Designing a minibinder against acyl-CoA transferase

The target is an acyl-CoA transferase from Alphaproteobacteria.

Target sequence: MPTPRETILTALADLLRTIPHAPVLRGEVLPERIPPAGLMILRDGNPGEPAVTLSPLTYHFQHRAELEVIVQSAMERDALFYALCAQIGAVIAADRTLRGLCDWVEPEGAEPVDLPVEGAASLKAGIIPIILHYATREPLV

Starting binder: REELERILEELFEMMMALLEELFSGDVESPEERRAIFSEFMDVLREFIDVRREFREAEEEEDDN

The predicted pose of the binder on its target:
């Protein structure tokens, strides 16, 4: 049986995959090129140090996952990037608990990086932290 | 702070060089293209991490 942490990360990836056209990768081989609608890569990130409560013993995590977002477009780079960010925010807002797996899921804002490559379509990239609030009975699960 | 700023400039240049190589058309092997893309992603992550450290260092100096 998968651990709570693995279950939560899988559910987050599946939620993000409901965004049309742009793929979400989690551990897969990277493509040769950036897809036309952009690319998302979900990193497991850092569960962090849990807060511990007793009666019963419970570990409360603010687990910092990271969603890497990359777009490439000669004409519509900025619009494509921010539209994808808006869709990420929207799908999370529609399911802030990952159907009850988390207490709360909160994406954070991120400063993008502009990469103007001469002779090629420009890139815009960013890393969106996604904070997963959940509790377990064990510190490693 | 000056160390972090220099590192950011180097990482940005590395990212640009990797992208120019990826888009040059001279890399025919799919495996080599994927490796370059993977290295670009690694450098991007490092750039963003160092940029965060730089921002934090700026805030501390401005507050003092």
């Amino acid at each position: 049986m998968p651990t709570p942490r693995e279950t939560i990360l899988t559910a987050l990836a599946d939620l993000l995959r409901t965004i049309p056209h742009a793929p979400v990768l989690r551990g897969e081989v990277l493509p040769e090129r950036i897809p036309p609608a952009g690319l998302m890569i979900l990193r497991d990130g850092n569960p962090g140090e849990p807060a511990v409560t007793l009666s019963p013993l419970t570990y409360h995590f603010q687990h910092r996952a990271e969603l890497e977002v990359i777009v490439q477009s000669a004409m519509e780079r900025d619009a494509l990037f921010y539209a994808l960010c808006a869709q990420i925010g929207a799908v999370i807002a529609a399911d802030r608990t990952l159907r009850g797996l988390c207490d709360w899921v909160e994406p954070e804002g991120a400063e993008p990086v502009d990469l103007p490559v001469e002779g090629a379509a420009s890139l815009k990239a960013g890393i969106i932290p996604i904070i997963l609030h959940y509790a377990t009975r064990e510190p490693l699960v | 702070r000056e160390e972090l700023e220099r590192i950011l400039e180097e990482l940005f240049e590395m990212m640009m060089a990797l992208l120019e190589e990826l888009f040059s058309g001279d890399v025919e092997s799919p495996e080599e293209r994927r490796a370059i893309f993977s290295e670009f992603m690694d450098v991007l992550r490092e750039f963003i991490d160092v940029r965060r450290e730089f921002r934090e260092a700026e805030e501390e100096e401005d507050d003092n």

Every structure and outcome here is predicted by computation rather than measured.

Q: The starting binder is the first template, the design to beat. Its Phe12 touches target Leu115, Leu19 touches target Leu115, Val117 and Leu123, and Ile48 touches target Val113, Gly126 and Ile127. What do Phe12Leu, Leu19Val and Ile48Thr do to the complex's predicted strength?

A: They weaken it. Val19 keeps its partners, but Leu12 only grazes the target and Thr48 retains just Ile127. Smaller side chains probably cover this nonpolar surface less well.

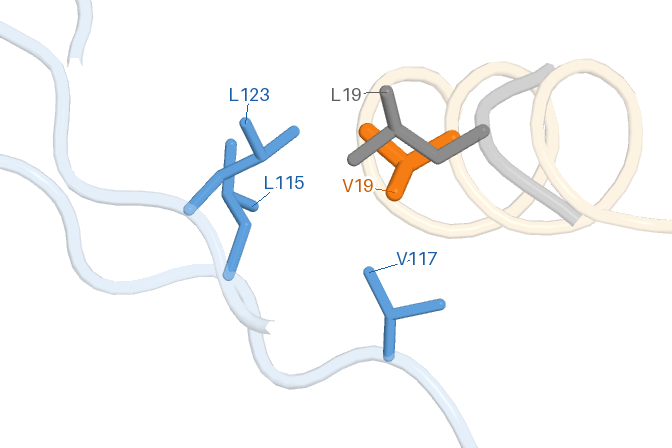
Leu19Val, with the old side chain gray, the new one orange, and target Leu115, Val117 and Leu123 blue. The close-ups each come from a single predicted structure, whose polar contacts are dashed; the text goes by what most predictions agree on, which may be fewer bonds.

Q: Binder Phe23 rests on target Gln72, Val117, Ala120 and Leu123, and Phe47 on target Val113, while Glu20 has no steady partner. Verdict on Glu20Arg, Phe23Asn and Phe47Ala?

A: Highly detrimental, by prediction. No reliable bound arrangement emerges, possibly because both aromatic rings are gone.

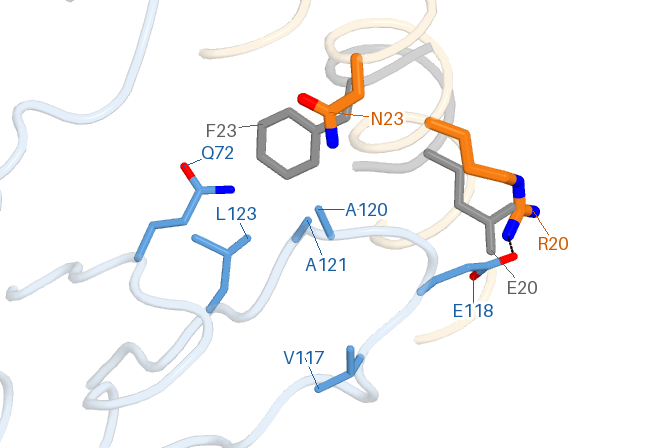
Phe23Asn and Glu20Arg near target Gln72, Val117 and Leu123.

Q: Binder Leu19 and Phe40 share target Leu115 and Leu123, and Pro30 meets target Glu32. Assess whether Leu19Phe, Pro30Phe and Phe40Glu damage binding.

A: They do; modelled binding suffers greatly. Phe30 keeps target Glu32, but Phe19 loses target Leu115 and Glu40 hardly reaches it. A charge likely suits this greasy patch poorly.

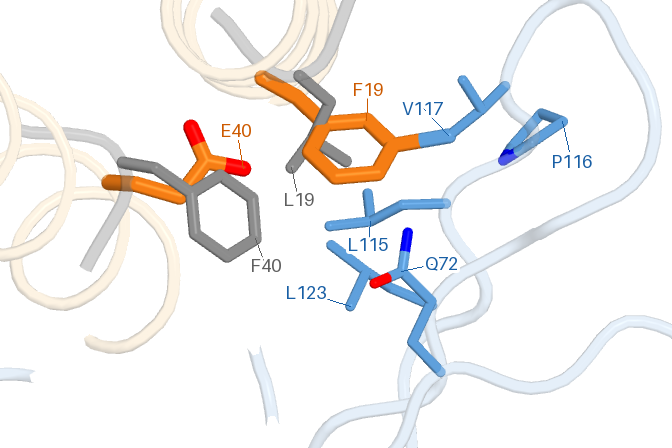
Leu19Phe and Phe40Glu beside target Leu115, Val117 and Leu123.

Q: Binder Arg51 forms a salt bridge with target Glu111 and hydrogen bonds to the backbone of Glu111 and Pro112. Phe12 touches target Leu115, and Phe54 has no lasting contact. True or false: Phe12Tyr, Arg51Gln and Phe54Leu would boost affinity.

A: False; predicted affinity drops sharply. Tyr12 keeps its partner, but Gln51 only skims the target, so arginine's lost bonds are a plausible cause.

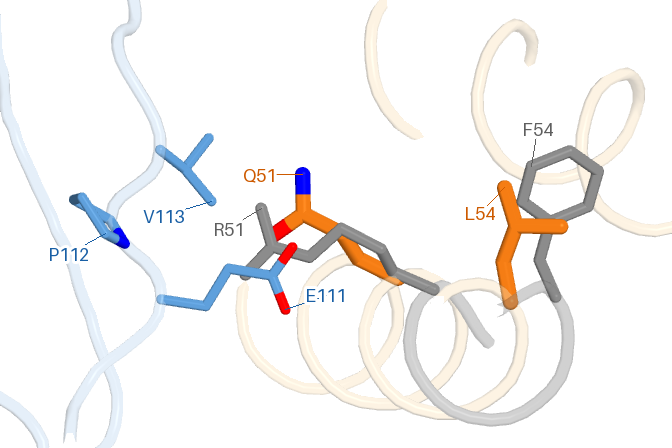
Arg51Gln and Phe54Leu with target Glu111, Pro112 and Val113.

Q: Binder Pro30 touches target Glu32, Arg33 pairs with its charge, and Arg51 grips target Glu111 and Pro112. Could Pro30Gly, Arg33Ala and Arg51Lys give a tighter hold?

A: No, a looser hold is predicted. Gly30 brushes target Glu32, Ala33 touches it without a salt bridge, and Lys51 scarcely reaches target Pro112. Positive charge alone seems unable to replace arginine's branched hydrogen-bonding tip.

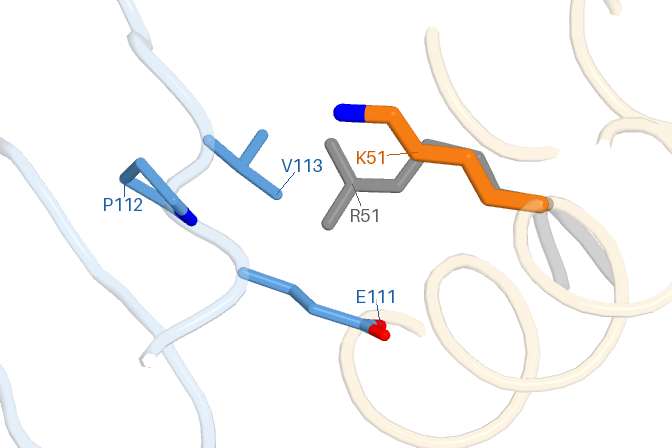
Arg51Lys beside target Glu111, Pro112 and Val113.

Q: Binder Leu22 grazes target Glu32, and Leu44 sits on target Val113 and Ala125. What do Leu22Tyr and Leu44Gly do to the complex?

A: They are predicted to weaken it severely, leaving no trustworthy placement. Glycine may both leave a gap and destabilize the second helix.

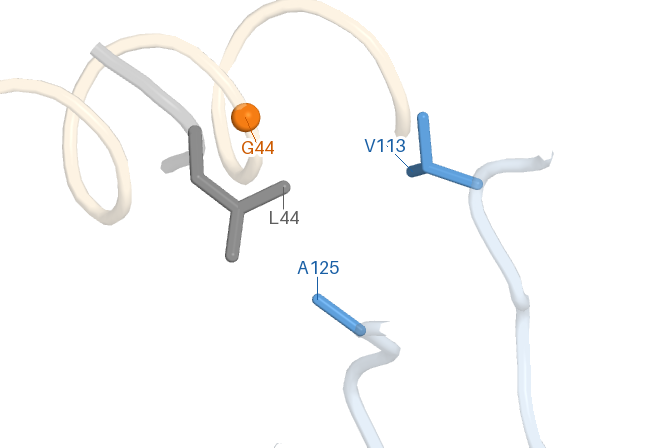
Leu44Gly over target Val113 and Ala125.

Q: Binder Met41 lies against target Glu68 and Ile70, Arg45 pairs with target Glu68 and touches Ile127, and Arg52 lacks a steady partner. Verdict on Met41Tyr, Arg45His and Arg52Lys?

A: Very detrimental in the prediction. Tyr41 meets target Leu30, Ile41 and Ile70, His45 hydrogen-bonds to target Glu66, and Lys52 nears the target's positive Arg64. Salt bridges vanish at binder positions 34 and 45, so poorer charge pairing may contribute.

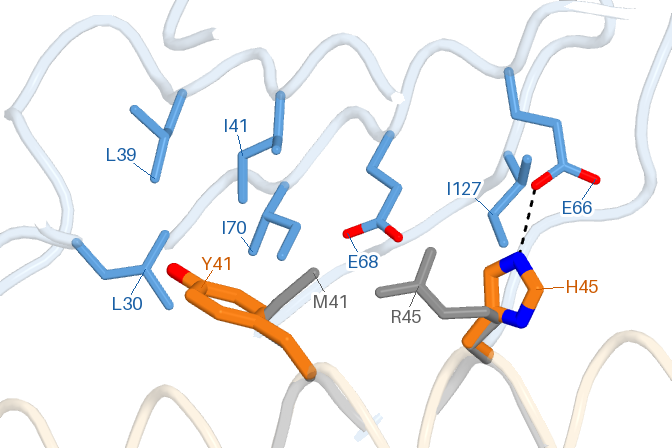
Met41Tyr and Arg45His among target Leu30, Glu66, Glu68 and Ile70.

Q: Binder Phe23 spans target Gln72, Val117, Ala120 and Leu123, while Arg51 bonds to target Glu111 and Pro112. Assess whether Phe23Val and Arg51Met damage binding.

A: They do; computed binding suffers badly. Val23 reaches only target Val117, and Met51 touches target Glu111 without polar bonds. Either loss could matter.

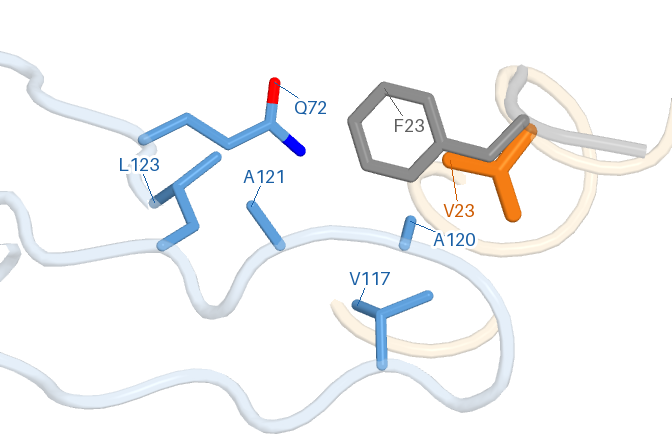
Phe23Val facing target Gln72, Val117, Ala120 and Leu123.

Q: Binder Met16 covers target Leu115, Pro116 and Val117, and Met41 covers target Glu68 and Ile70. True or false: Met16Leu and Met41Tyr would boost affinity.

A: False; expected affinity goes down. Leu16 loses target Val117, and Tyr41 trades target Ile70 for a hydrogen bond to the Val69 backbone. Binder Arg34 again loses its salt bridge, hinting that bulky tyrosine shifts the helix.

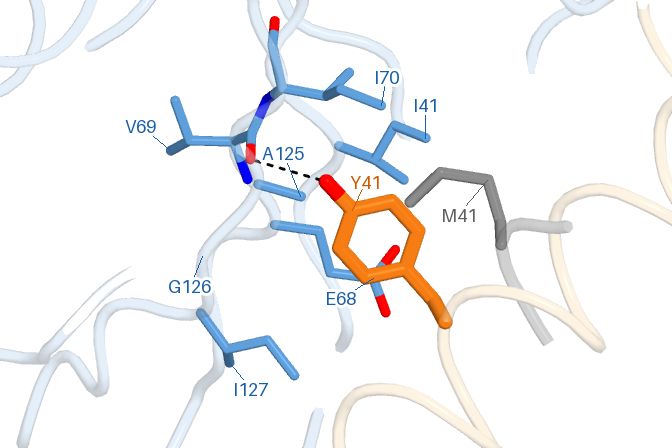
Met41Tyr beside target Glu68, Val69 and Ile70.

Q: Binder Phe37 nestles among target Leu30, Pro31, Ile34 and Leu39, Leu19 lies on the target's Leu115 patch, and Arg33 pairs with target Glu32. Could Leu19Phe, Arg33Val and Phe37Asp tighten the hold?

A: No, the modelled hold is far looser, with no dependable bound structure. Aspartate in a hydrophobic pocket is a likely culprit, though this trial doesn't isolate it.

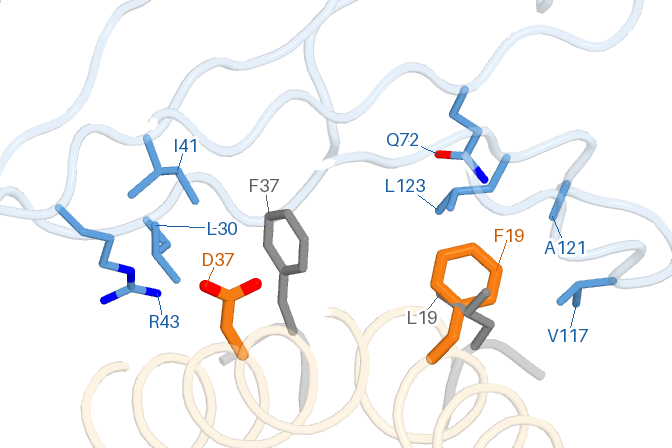
Phe37Asp and Leu19Phe with target Leu30, Ile41, Val117 and Leu123.

Q: Binder Phe12 touches target Leu115, Met16 runs along target Leu115 to Val117, and Leu44 meets target Val113 and Ala125. What do Phe12Tyr, Met16Ile and Leu44Phe do to the complex?

A: They strengthen it in the prediction, and all three enter the template. Tyr12 adds target Val113 and a hydrogen bond to the Asp114 backbone, while Phe44 extends to target Gly126 and Ile127. These gains apparently outweigh losses such as position 16's contact with target Val117.

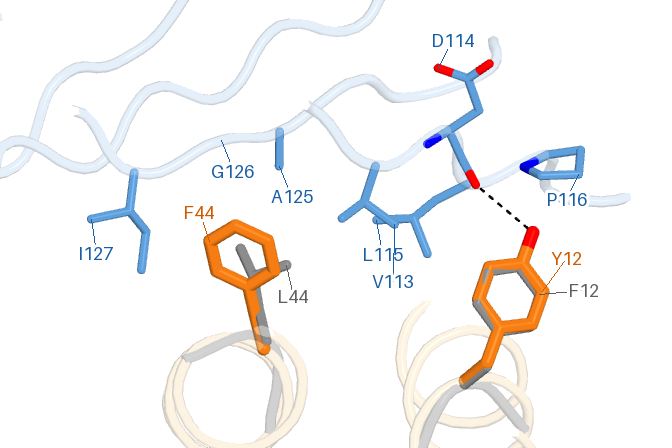
Leu44Phe and Phe12Tyr against target Val113, Asp114, Gly126 and Ile127.

Q: Binder Tyr12 engages target Val113 to Leu115, Met41 touches target Ile41, Glu68 and Ile70, and Asp62 has no regular contact. Verdict on Tyr12His, Met41Leu and Asp62Asn?

A: Neutral by prediction, so the template stays. His12 keeps the backbone bond but sheds its packing, and Leu41 settles on target Leu30 and Ile41. Gains and losses may cancel.

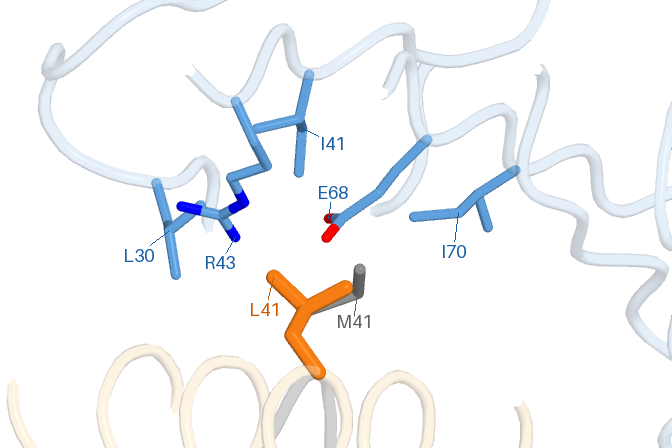
Met41Leu among target Leu30, Ile41, Glu68 and Ile70.

Q: Binder Arg51 bonds to the target backbone at Glu111 and Pro112, while Glu56 has no steady partner. Assess whether Arg51Gln and Glu56Ala damage binding.

A: They do; predicted binding suffers. Gln51 only brushes target Glu111 and is probably too short to make those bonds.

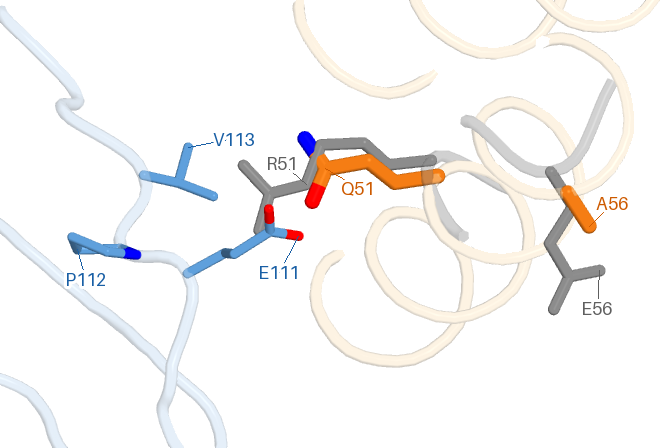
Arg51Gln and Glu56Ala with target Glu111 and Pro112.

Q: Binder Phe23 now touches target Gln72, Ala120 and Leu123, and Pro30 and Arg33 meet target Glu32. True or false: Phe23Leu, Pro30Gly and Arg33Ala would boost affinity.

A: False; computed affinity stays about level, and the template is unchanged. Leu23 finds target Val117, and Ala33 still touches target Glu32. Tolerance of Gly30 and Ala33 here suggests that Arg51Lys caused the earlier loss.

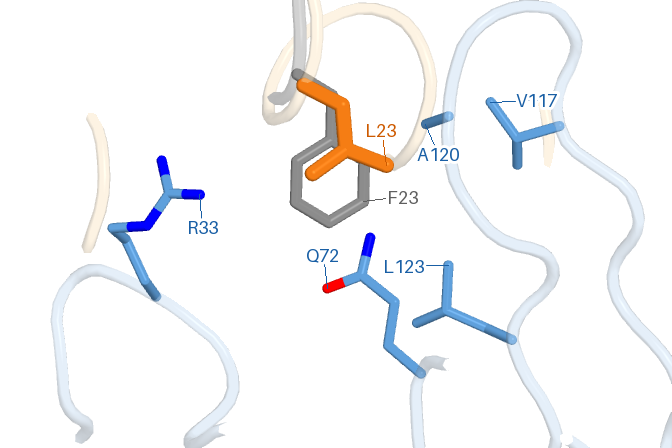
Phe23Leu near target Gln72, Val117 and Leu123.

Q: Binder Tyr12 engages target Val113 to Leu115, and Phe44 covers target Val113 and Ala125 to Ile127. Could Tyr12Leu and Phe44Tyr give a tighter hold?

A: No, a much looser hold is expected, and the binder's placement becomes uncertain. Leucine cannot supply tyrosine's hydrogen bond, and burying a hydroxyl at position 44 may be costly.

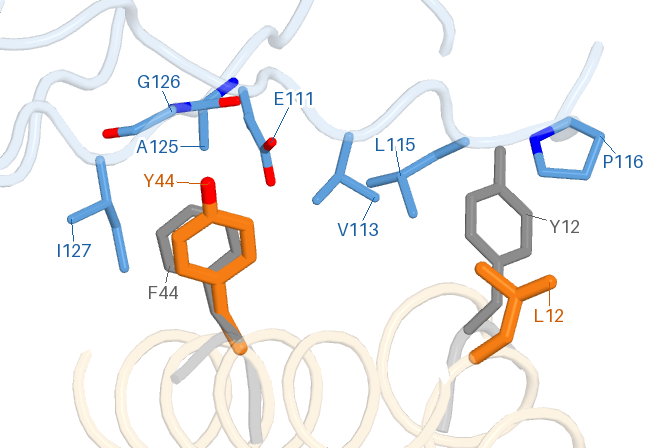
Phe44Tyr and Tyr12Leu with target Val113, Leu115, Ala125 and Ile127.

Q: Binder Ser24 has no lasting contact, and Met41 rests on target Ile41, Glu68 and Ile70. What do Ser24Val and Met41Leu do to the complex?

A: They are predicted to strengthen it, and both join the template. Val24 reaches target Gly119, Leu41 meets target Leu30 and Ile41, and binder Phe37 gains target Ile70. Broader nonpolar packing probably helps, though neither swap is tested alone.

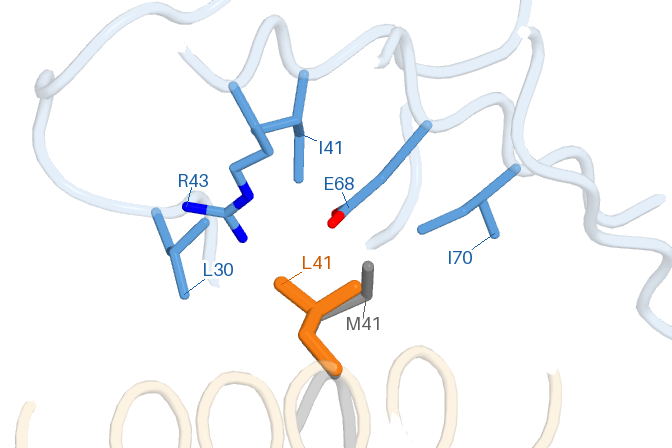
Met41Leu beside target Leu30, Ile41 and Ile70.

Q: Binder Pro30 leans on target Glu32, and Arg51 bonds to target Glu111 and Pro112. Verdict on Pro30Gly and Arg51Gln?

A: Detrimental, as modelled. Both new residues make only glancing contact. Since Gly30 has been tolerated, the missing arginine is the likelier cause.

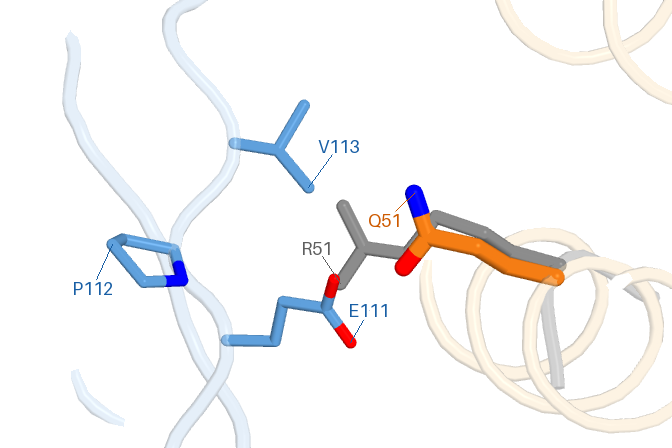
Arg51Gln facing target Glu111, Pro112 and Val113.

Q: Binder Phe23 touches target Gln72 and Leu123, Arg33 bonds to target Glu32, and Arg51 to target Glu111 and Pro112. Assess whether Phe23Tyr, Arg33Met and Arg51Asn damage binding.

A: They do; predicted binding suffers heavily. Tyr23 gains hydrogen bonds to target Gln72 and the Ile34 backbone, but Met33 merely rests on target Glu32 and Asn51 hardly meets target Glu111. The new bonds apparently cannot repay those lost.

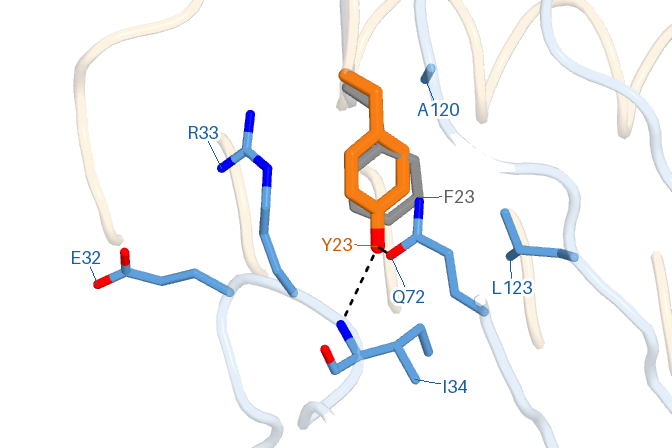
Phe23Tyr among target Arg33, Ile34, Gln72 and Ala120.

Q: Binder Arg51 holds target Glu111 and Pro112, while Ala57 lacks a steady partner. True or false: Arg51Gln and Ala57Val would boost affinity.

A: False; modelled affinity goes down. Val57 gains no partner and Gln51 just grazes target Glu111, again implicating arginine's lost bonds.

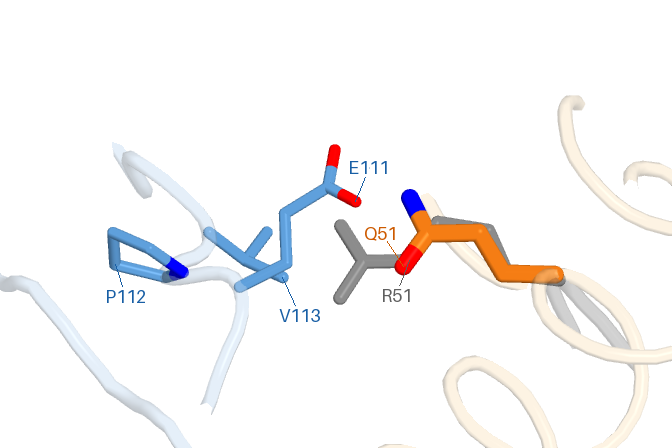
Arg51Gln near target Glu111 and Pro112.

The best design carries Phe12Tyr, Met16Ile, Ser24Val, Met41Leu and Leu44Phe, and is predicted to bind far better than the start.

Final binder: REELERILEELYEMMIALLEELFVGDVESPEERRAIFSEFLDVFREFIDVRREFREAEEEEDDN

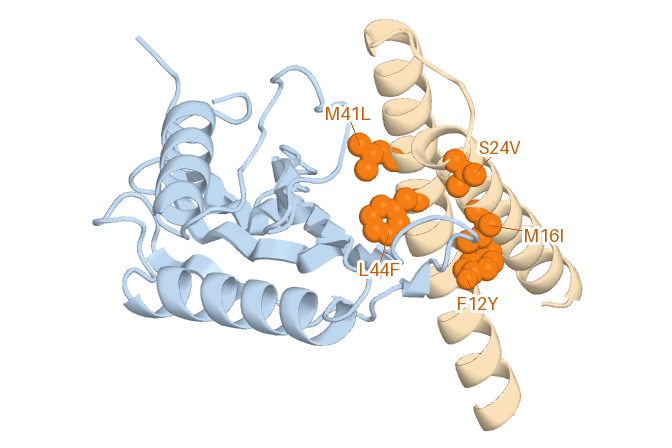
The final complex, with the target pale blue, the binder pale orange and the changed side chains as orange spheres.

The predictions favor a broad hydrophobic face with a few well-placed polar bonds. On the binder's first helix, Met15, Ile16, Leu19 and Phe23 cover the target's Leu115 to Leu123 region, with Val24 at its edge. Position 12 appears to suit a ring that both packs and hydrogen-bonds, as tyrosine does, and position 23 a sizeable nonpolar residue such as phenylalanine or leucine.

On the second helix, they favor phenylalanine at 37, 40, 44 and 47, leucine at 41 and isoleucine at 48, with Arg45 paired to target Glu68. The most consistent preference is for Arg51 against target Glu111 and Pro112, since every trial replacing it fares worse. Binder Pro30 and Arg33 look more forgiving. Although swaps always come in groups, the predictions argue against acids at 37 or 40, tyrosine at 41, glycine or tyrosine at 44, and small or polar replacements at 23.